Q: The target is a DUF721 domain-containing protein from Barnesiella, possibly just one domain of it: MQRKETQSIGDILDEILQTQKLDIGLDGARARQAWQETMGEVVAQYTEQLSYEKGTLIVTLTSAILRNELFMCRSQIIQKLNDKIGRQTIQNIIFK

The starting nanobody, numbered sequentially along its chain, is: DVQLQESGGGSVQAGGSLTLSCTASGLGEPPYPTGWYRQAPGKERELIATIVSEDETKYKDSVQGRFIITRDNTGDNTKSTVTLQMNRLKPEDTAVYYCNTMDLQKLRSTWGQGTRVTVSS

Here is the predicted structure of the unmutated complex.
Amino acid sequence: MQRKETQSIGDILDEILQTQKLDIGLDGARARQAWQETMGEVVAQYTEQLSYEKGTLIVTLTSAILRNELFMCRSQIIQKLNDKIGRQTIQNIIFK
Amino acid sequence: DVQLQESGGGSVQAGGSLTLSCTASGLGEPPYPTGWYRQAPGKERELIATIVSEDETKYKDSVQGRFIITRDNTGDNTKSTVTLQMNRLKPEDTAVYYCNTMDLQKLRSTWGQGTRVTVSS
């Protein structure tokens, strides 16, 4: 996996490095941030809970209309979120 | 591509009302989650009202009960008109108001250019 912007050795500024294990530990935070950035603040108003576990993002929505529509677009959402993250962090999304 | 036009801004005395409109065209299939934002001079842009459907709206506390967001169901399926009825306006409501509409099939949102609202004492 790689981040779109900084896959290469240019990741030098992140000295703590290490970087693959730290990156894996941050995947949940990155998935949550990507959701916000991709779906926007309006959709976020209707996102009650967001959790991430081992490749699966679980999204609880307070709007049945949004839940249904976003379910129909799951593949595009996964692709956009992973593009924003820069690696294949999200394998599946469950909408509740 | 999606195009947005905002209108309805202007000057009004405190206690007055204004209606803003946001017409988006070039959208894919509904729904079109839409938000009204405002930016007062020197402040960050803030989300104040949202609509997903006629039954699914949310408001920031500072405008709850005074502002009403609605969607106009007339006309073209490729267009969305969302209005913001602003009642009992206060000088603190003075800002540039922006609309943002989301195309869920393309996962892309579009901003308007803004419409200015001035509320004088």

A: All structures and binding effects here come from computer predictions, not measurements.

Q: Binder L107, in CDR3, rests against target M39, Q76, I77 and K80, and its backbone hydrogen-bonds to K80. Give me a call on L107→V: keep, cut, or indifferent?

A: Keep; predicted binding improves, and this becomes the reference. Valine retains the packing against Q76, I77 and K80 but loses M39 and the hydrogen bond. A compact hydrophobic group may fit this helix better, though the contacts alone don't explain the gain.

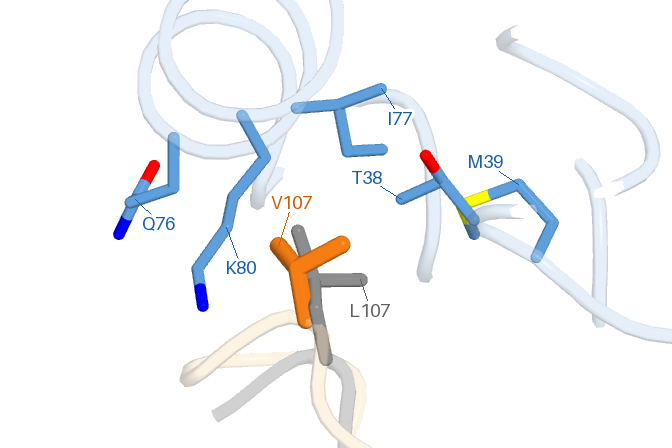
L107→V beside target M39, Q76, I77 and K80, with the old side chain gray, the new one orange and target residues blue. These views use one predicted model apiece and draw its polar contacts as dashes; the text counts only contacts that most of the models share.

Q: Binder G35, in CDR1, grazes target V42. How does G35→W compare with the reference?

A: It is predicted to underperform badly, with no reliable binding arrangement. There is probably no room for an indole where glycine had no side chain.

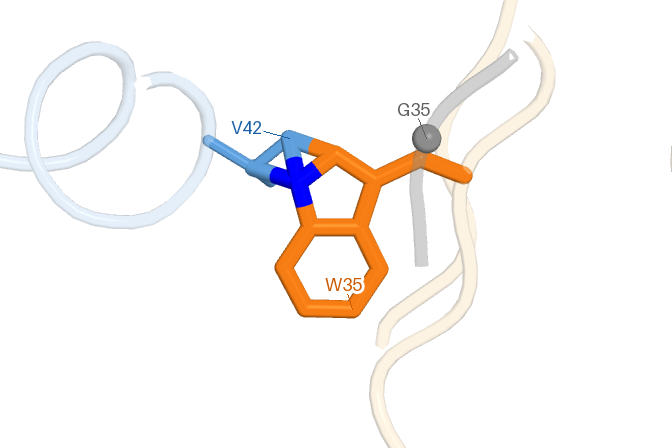
G35→W near target V42.

Q: In CDR2, binder E56 hydrogen-bonds to target S63 and, through its backbone, to Y46. In CDR3, L104 meets target E69 and L70, and Q105 meets C73. How would affinity change with E56→T/L104→I/Q105→A?

A: Predicted affinity is comparable, so the reference stays. T56 loses S63 but keeps the backbone bond and leans on Y46. I104 adds C73, which A105 now only brushes. The changes may offset one another or each matter little.

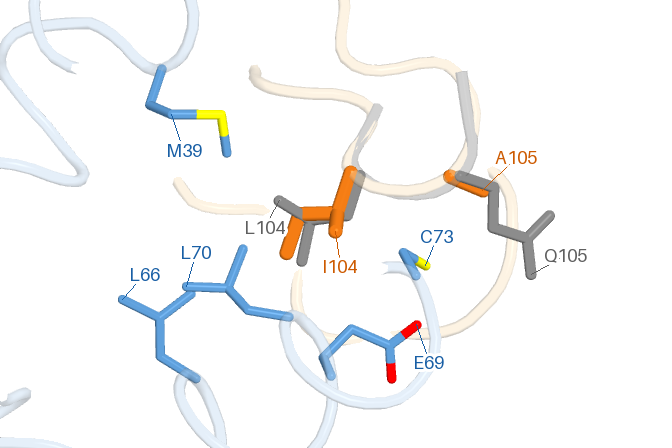
L104→I and Q105→A with target L66, E69, L70 and C73.

Q: Binder P31, in CDR1, touches target E69, while K58, in CDR2, lies against Q45 and Y46. With E56 still bonded to S63 and Y46, any binding benefit from P31→I/E56→L/K58→R?

A: None; the set is a predicted liability. I31 still touches E69, and R58 bonds to the Q45 backbone, but L56 trades both hydrogen bonds for packing against Y46. Those lost bonds or the loss of proline's rigidity could be responsible.

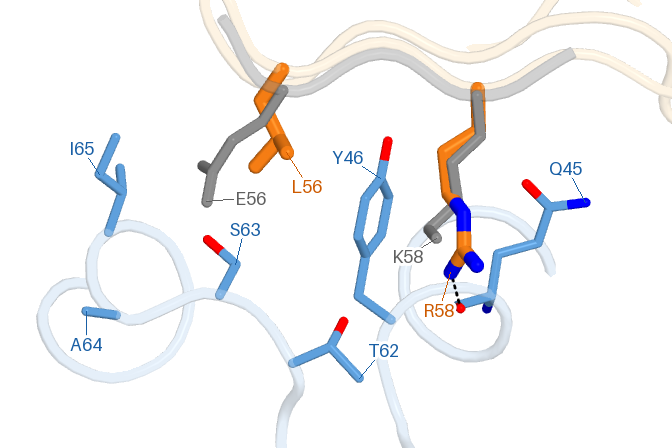
E56→L and K58→R around target Q45, Y46 and S63.

Q: Binder T34, in CDR1, skims target V42, and V52, in CDR2, nestles against Y46 and L66, near E56 and its bonds. Is T34→I/V52→T/E56→D predicted to be the better binder?

A: No, it is predicted to be far worse, and it docks differently. I34 and T52 merely graze target M72, and D56 has no lasting contact. A more polar residue at 52 and a shorter reach at 56 may undermine the hold around Y46.

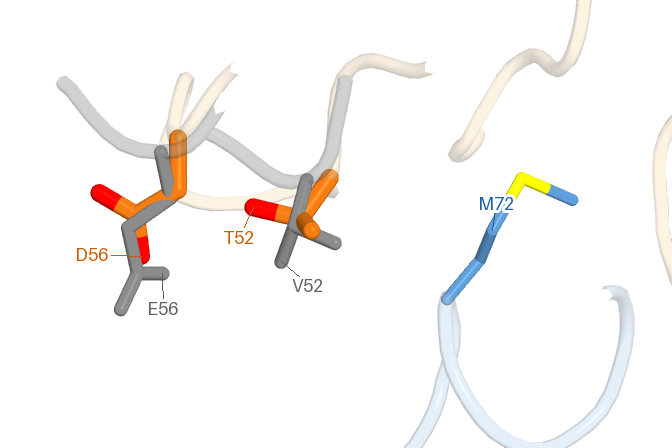
V52→T and E56→D near target M72, with the reference binder laid onto the variant's pose.

Q: Back to binder G35, just within reach of target V42. Keep, cut, or indifferent on G35→L?

A: Cut; predicted binding worsens sharply, and no dependable pose emerges. Leucine is smaller than tryptophan but apparently still too bulky.

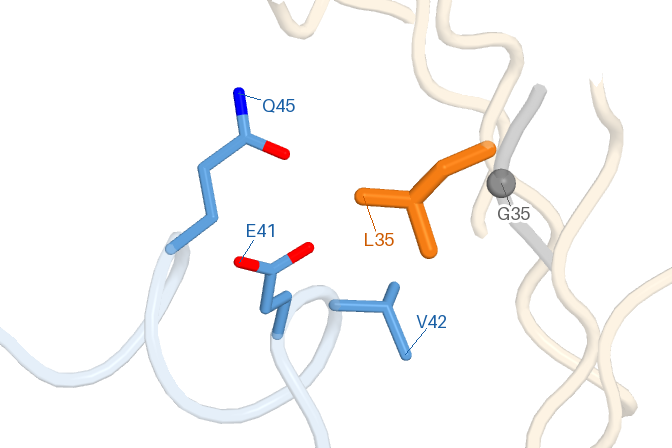
G35→L near target E41, V42 and Q45.

Q: Binder L104 sits against target E69 and L70. How do you rate L104→I alone against the reference?

A: It probably matches the reference and isn't adopted. Isoleucine keeps both contacts and adds C73, so this spot seems to accept either branching pattern.

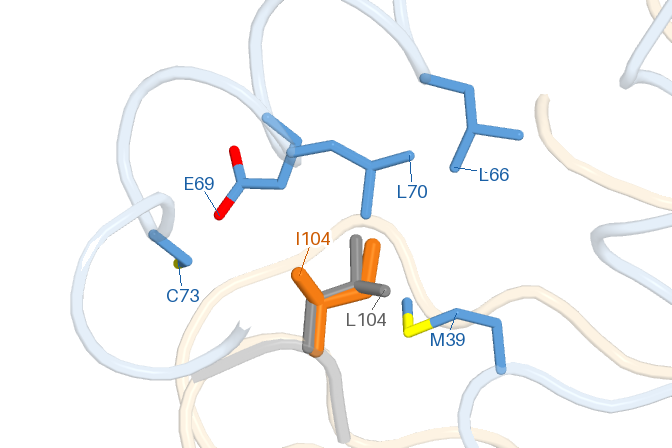
L104→I facing target E69, L70 and C73.

Q: Binder M102, in CDR3, lies against target M39. Imagine a version differing only by M102→S. How would its affinity compare?

A: Predicted affinity is much lower. Serine makes no stable contact, and although binder V107 picks up M39, P33 loses target V43 and framework L47 loses V42. Methionine's long nonpolar chain probably helps seat the surrounding interface.

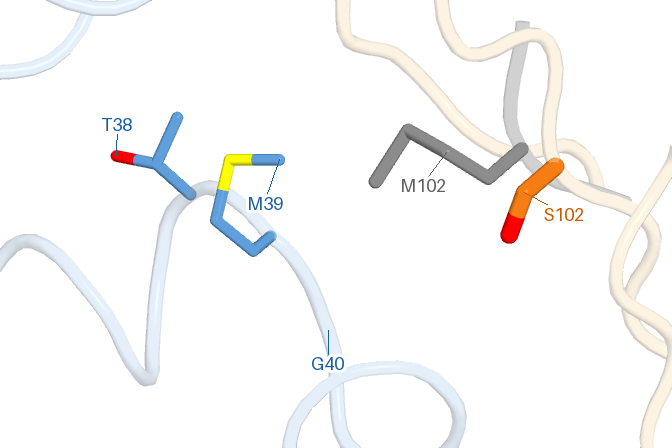
M102→S beside target T38, M39 and G40.

Q: Binder P33, in CDR1, presses against target V43. Any binding benefit from P33→D?

A: None. It is a severe predicted liability, leaving no trustworthy pose. A negative charge is probably costly against this hydrophobic patch, especially with target E69 nearby.

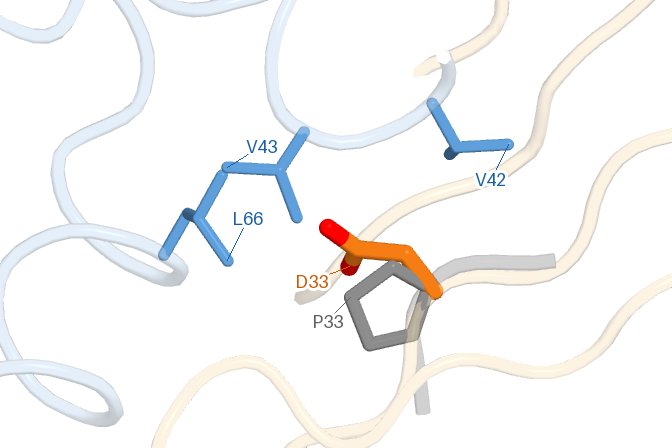
P33→D near target V42, V43 and L66, with the variant laid onto the reference's pose.

Q: Binder S109, in CDR3, has no consistent contact with the target. Is S109→Q predicted to bind better?

A: Yes, and it becomes the reference, carrying V107 with it. Glutamine lightly touches target E37 through G40. Its longer polar side chain may extend the interface to a rim that serine hardly reaches.

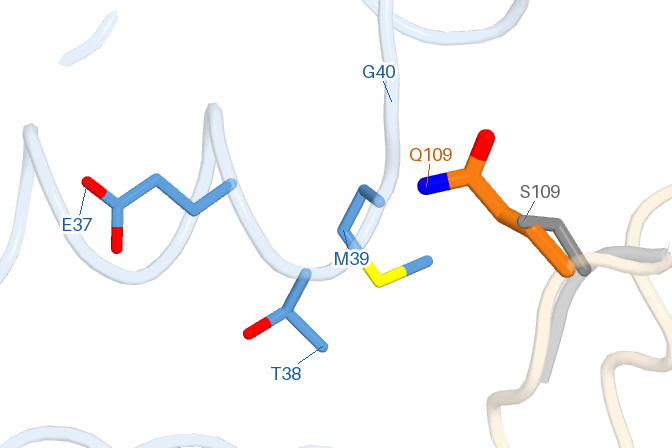
S109→Q alongside target E37, T38, M39 and G40.

Q: Binder T50, in CDR2, contacts target V42 and Y46 and hydrogen-bonds to Y46. What's your call on T50→N?

A: Indifferent; predicted binding is flat, so threonine stays. Asparagine preserves those interactions and adds a bond to Q45, while binder L104 loses target E69. Another small, neutral hydrogen-bonding residue seems able to do the job.

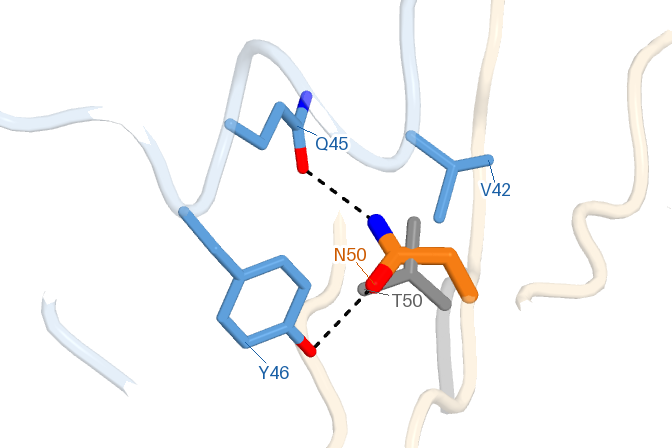
T50→N among target V42, Q45 and Y46.

Q: With the same T50 contacts to V42 and Y46 as the baseline, evaluate T50→L.

A: It probably underperforms the reference. Leucine touches V42, Q45 and Y46 but cannot make the side-chain hydrogen bond. Neighboring contacts shift too, with binder L47 losing target V42. Added hydrophobic bulk seems a poor substitute for a small polar group.

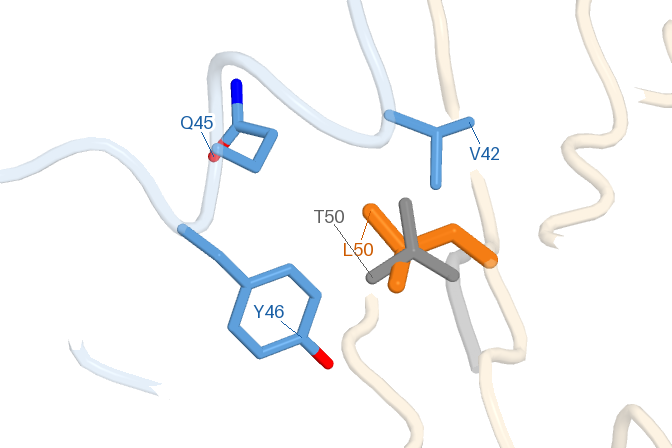
T50→L among target V42, Q45 and Y46.

Q: Binder P33 meets target V43, G35 grazes V42, and I51, in CDR2, brushes Y46. How would affinity compare for P33→H/G35→A/I51→V?

A: Predicted affinity is roughly unchanged, and the reference stands. H33 moves to V42 and hydrogen-bonds to E69, A35 still grazes V42, and V51 has no regular contact. Binder T50 switches its bond from Y46 to Q45, and E56 loses its backbone bond to Y46. Gains and losses may balance, and in this combination a methyl group fits at 35.

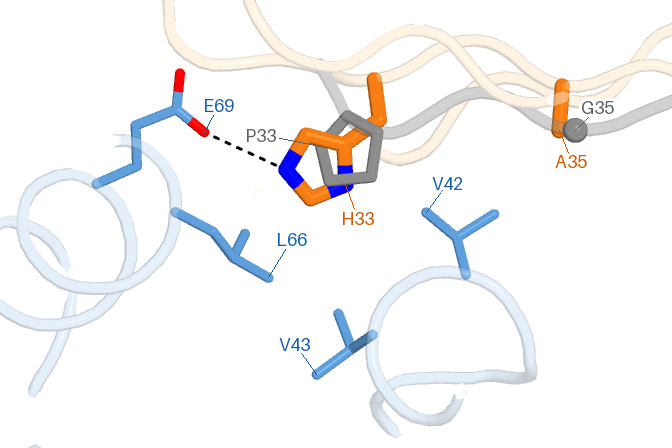
P33→H and G35→A near target V42, V43, L66 and E69.

Q: Binder T57, in CDR2, has only slight contact with target Y46. Any benefit from T57→N?

A: No predicted benefit or harm, so it is left out. Asparagine touches Y46 just as lightly, suggesting this side chain contributes little.

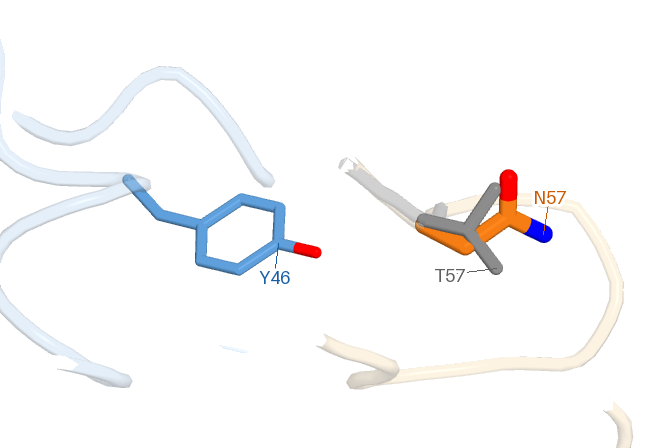
T57→N near target Y46.

Q: Binder T34 only skims target V42. Is T34→S predicted to be better?

A: No, it is predicted to be comparable and isn't kept. Serine makes the same faint contact, so threonine's methyl seems dispensable.

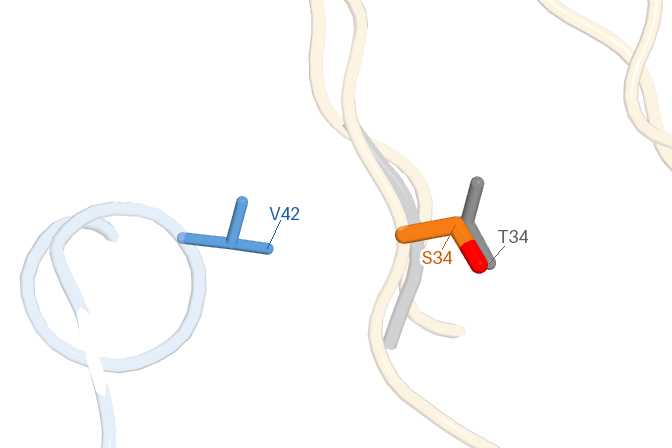
T34→S near target V42.

Q: Binder I51 brushes target Y46, V52 rests against it, and E56 bonds to Y46 and S63. Keep, cut, or indifferent on I51→L/V52→N/E56→Q?

A: Cut; predicted binding falls steeply. L51 still brushes Y46, and N52 and Q56 both bond to it through their backbones, but Q56 loses S63, which binder E54 picks up. Farther off, binder Y37 loses target E41 and L104 loses L70. A polar residue at 52 is again a suspect, though it is never changed alone.

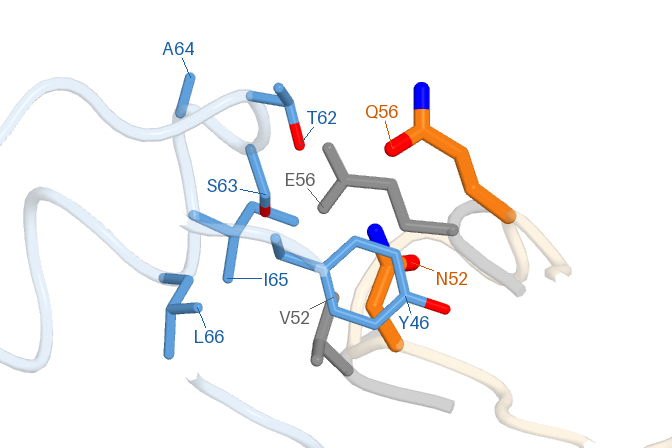
V52→N and E56→Q around target Y46, S63, I65 and L66.

Q: Binder S53, in CDR2, grazes target I65. In CDR3, L104 contacts E69 and L70, and K106 just reaches K80. Evaluate S53→G/L104→Y/K106→R against the reference.

A: It probably outperforms the reference, and all three replacements carry forward. Y104 lies across E69, L70 and C73 and hydrogen-bonds to E69, while G53 and R106 remain peripheral. Binder M102 also gains target V43, and Q109 bonds to the T38 backbone. Tyrosine's ring and hydroxyl plausibly suit this partly acidic, partly hydrophobic surface, but the gain belongs to the trio.

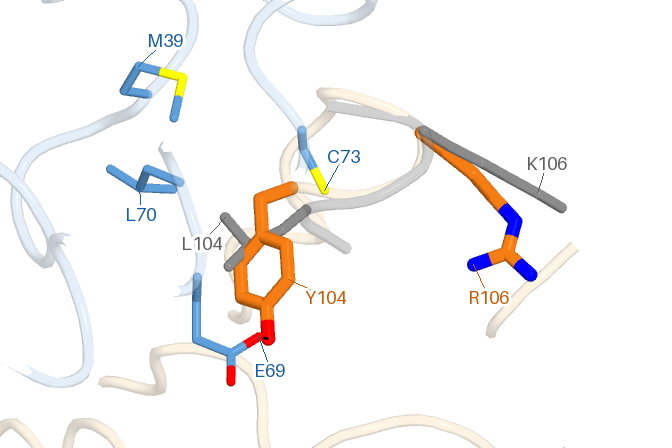
L104→Y and K106→R with target M39, E69, L70 and C73.

Q: Binder P33 sits on target V43, T50 engages V42 and Y46, and N100, in CDR3, grazes V42. What would P33→I/T50→M/N100→F do to affinity?

A: Predicted affinity is far lower, with no credible pose. Three larger hydrophobic residues may overcrowd the area around V42 and V43, and methionine gives up threonine's hydroxyl. Their individual effects can't be separated.

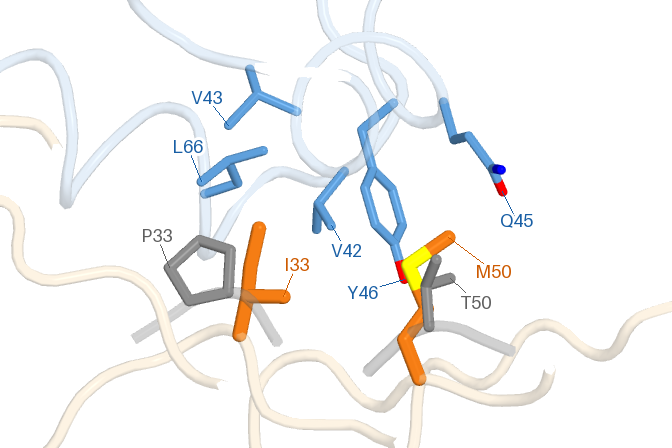
P33→I and T50→M around target V42, V43 and Y46.

Q: Binder T50 still contacts target V42 and Y46 and bonds to the latter. Any benefit from T50→D?

A: None; it is a predicted liability. Aspartate keeps V42 and the hydrogen bond but no longer packs against Y46. Binder K58 and Q109 lose their bonds to target Y46 and T38, and M102 loses V43. Since the similarly sized asparagine is tolerated, partly burying a charge is the likely cost.

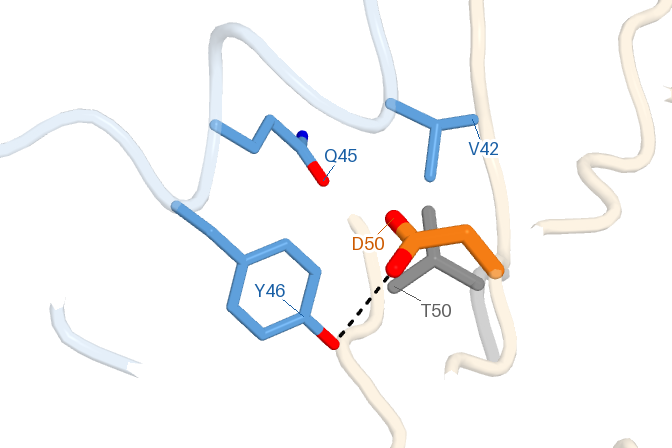
T50→D among target V42, Q45 and Y46.

Q: Which design comes out best overall?

A: The one carrying S53→G/L104→Y/K106→R/L107→V/S109→Q, predicted to bind far better than the start, with a confidently modelled interface: DVQLQESGGGSVQAGGSLTLSCTASGLGEPPYPTGWYRQAPGKERELIATIVGEDETKYKDSVQGRFIITRDNTGDNTKSTVTLQMNRLKPEDTAVYYCNTMDYQRVRQTWGQGTRVTVSS

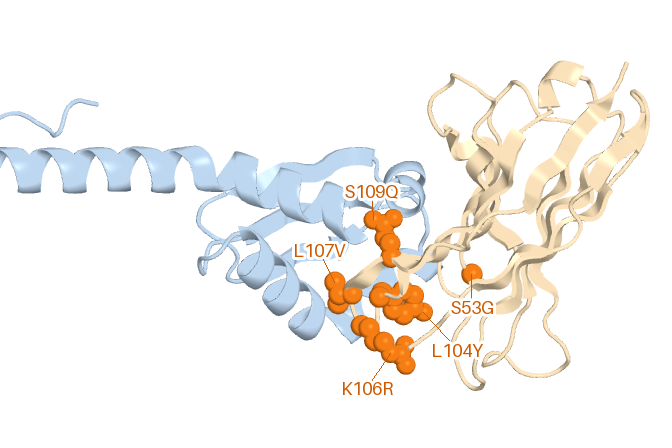
The final complex, with the target pale blue, the binder pale orange and side chains that differ from the start as orange spheres.

Q: What does this target want from a binder?

A: The predictions favor hydrophobic cover over target M39, V42 and V43, supplied by binder M102, P33 and framework L47, with Y37 beside target E41. Target Y46 is held by binder T50, V52, E56 and K58. A small, neutral hydrogen-bonding residue suits 50, and the evidence from combined replacements leans toward keeping 52 nonpolar. E56 also reaches target S63, though that bond appears expendable.

In CDR3, the predictions favor compact valine at 107 against target Q76, I77 and K80, and glutamine at 109 reaching the E37 and T38 backbone. Tyrosine at 104, covering target E69, L70 and C73, is favored in company with G53 and R106.

They argue against bulk at binder position 35, aspartate at 33 or 50, leucine at 50, and shrinking M102 to serine.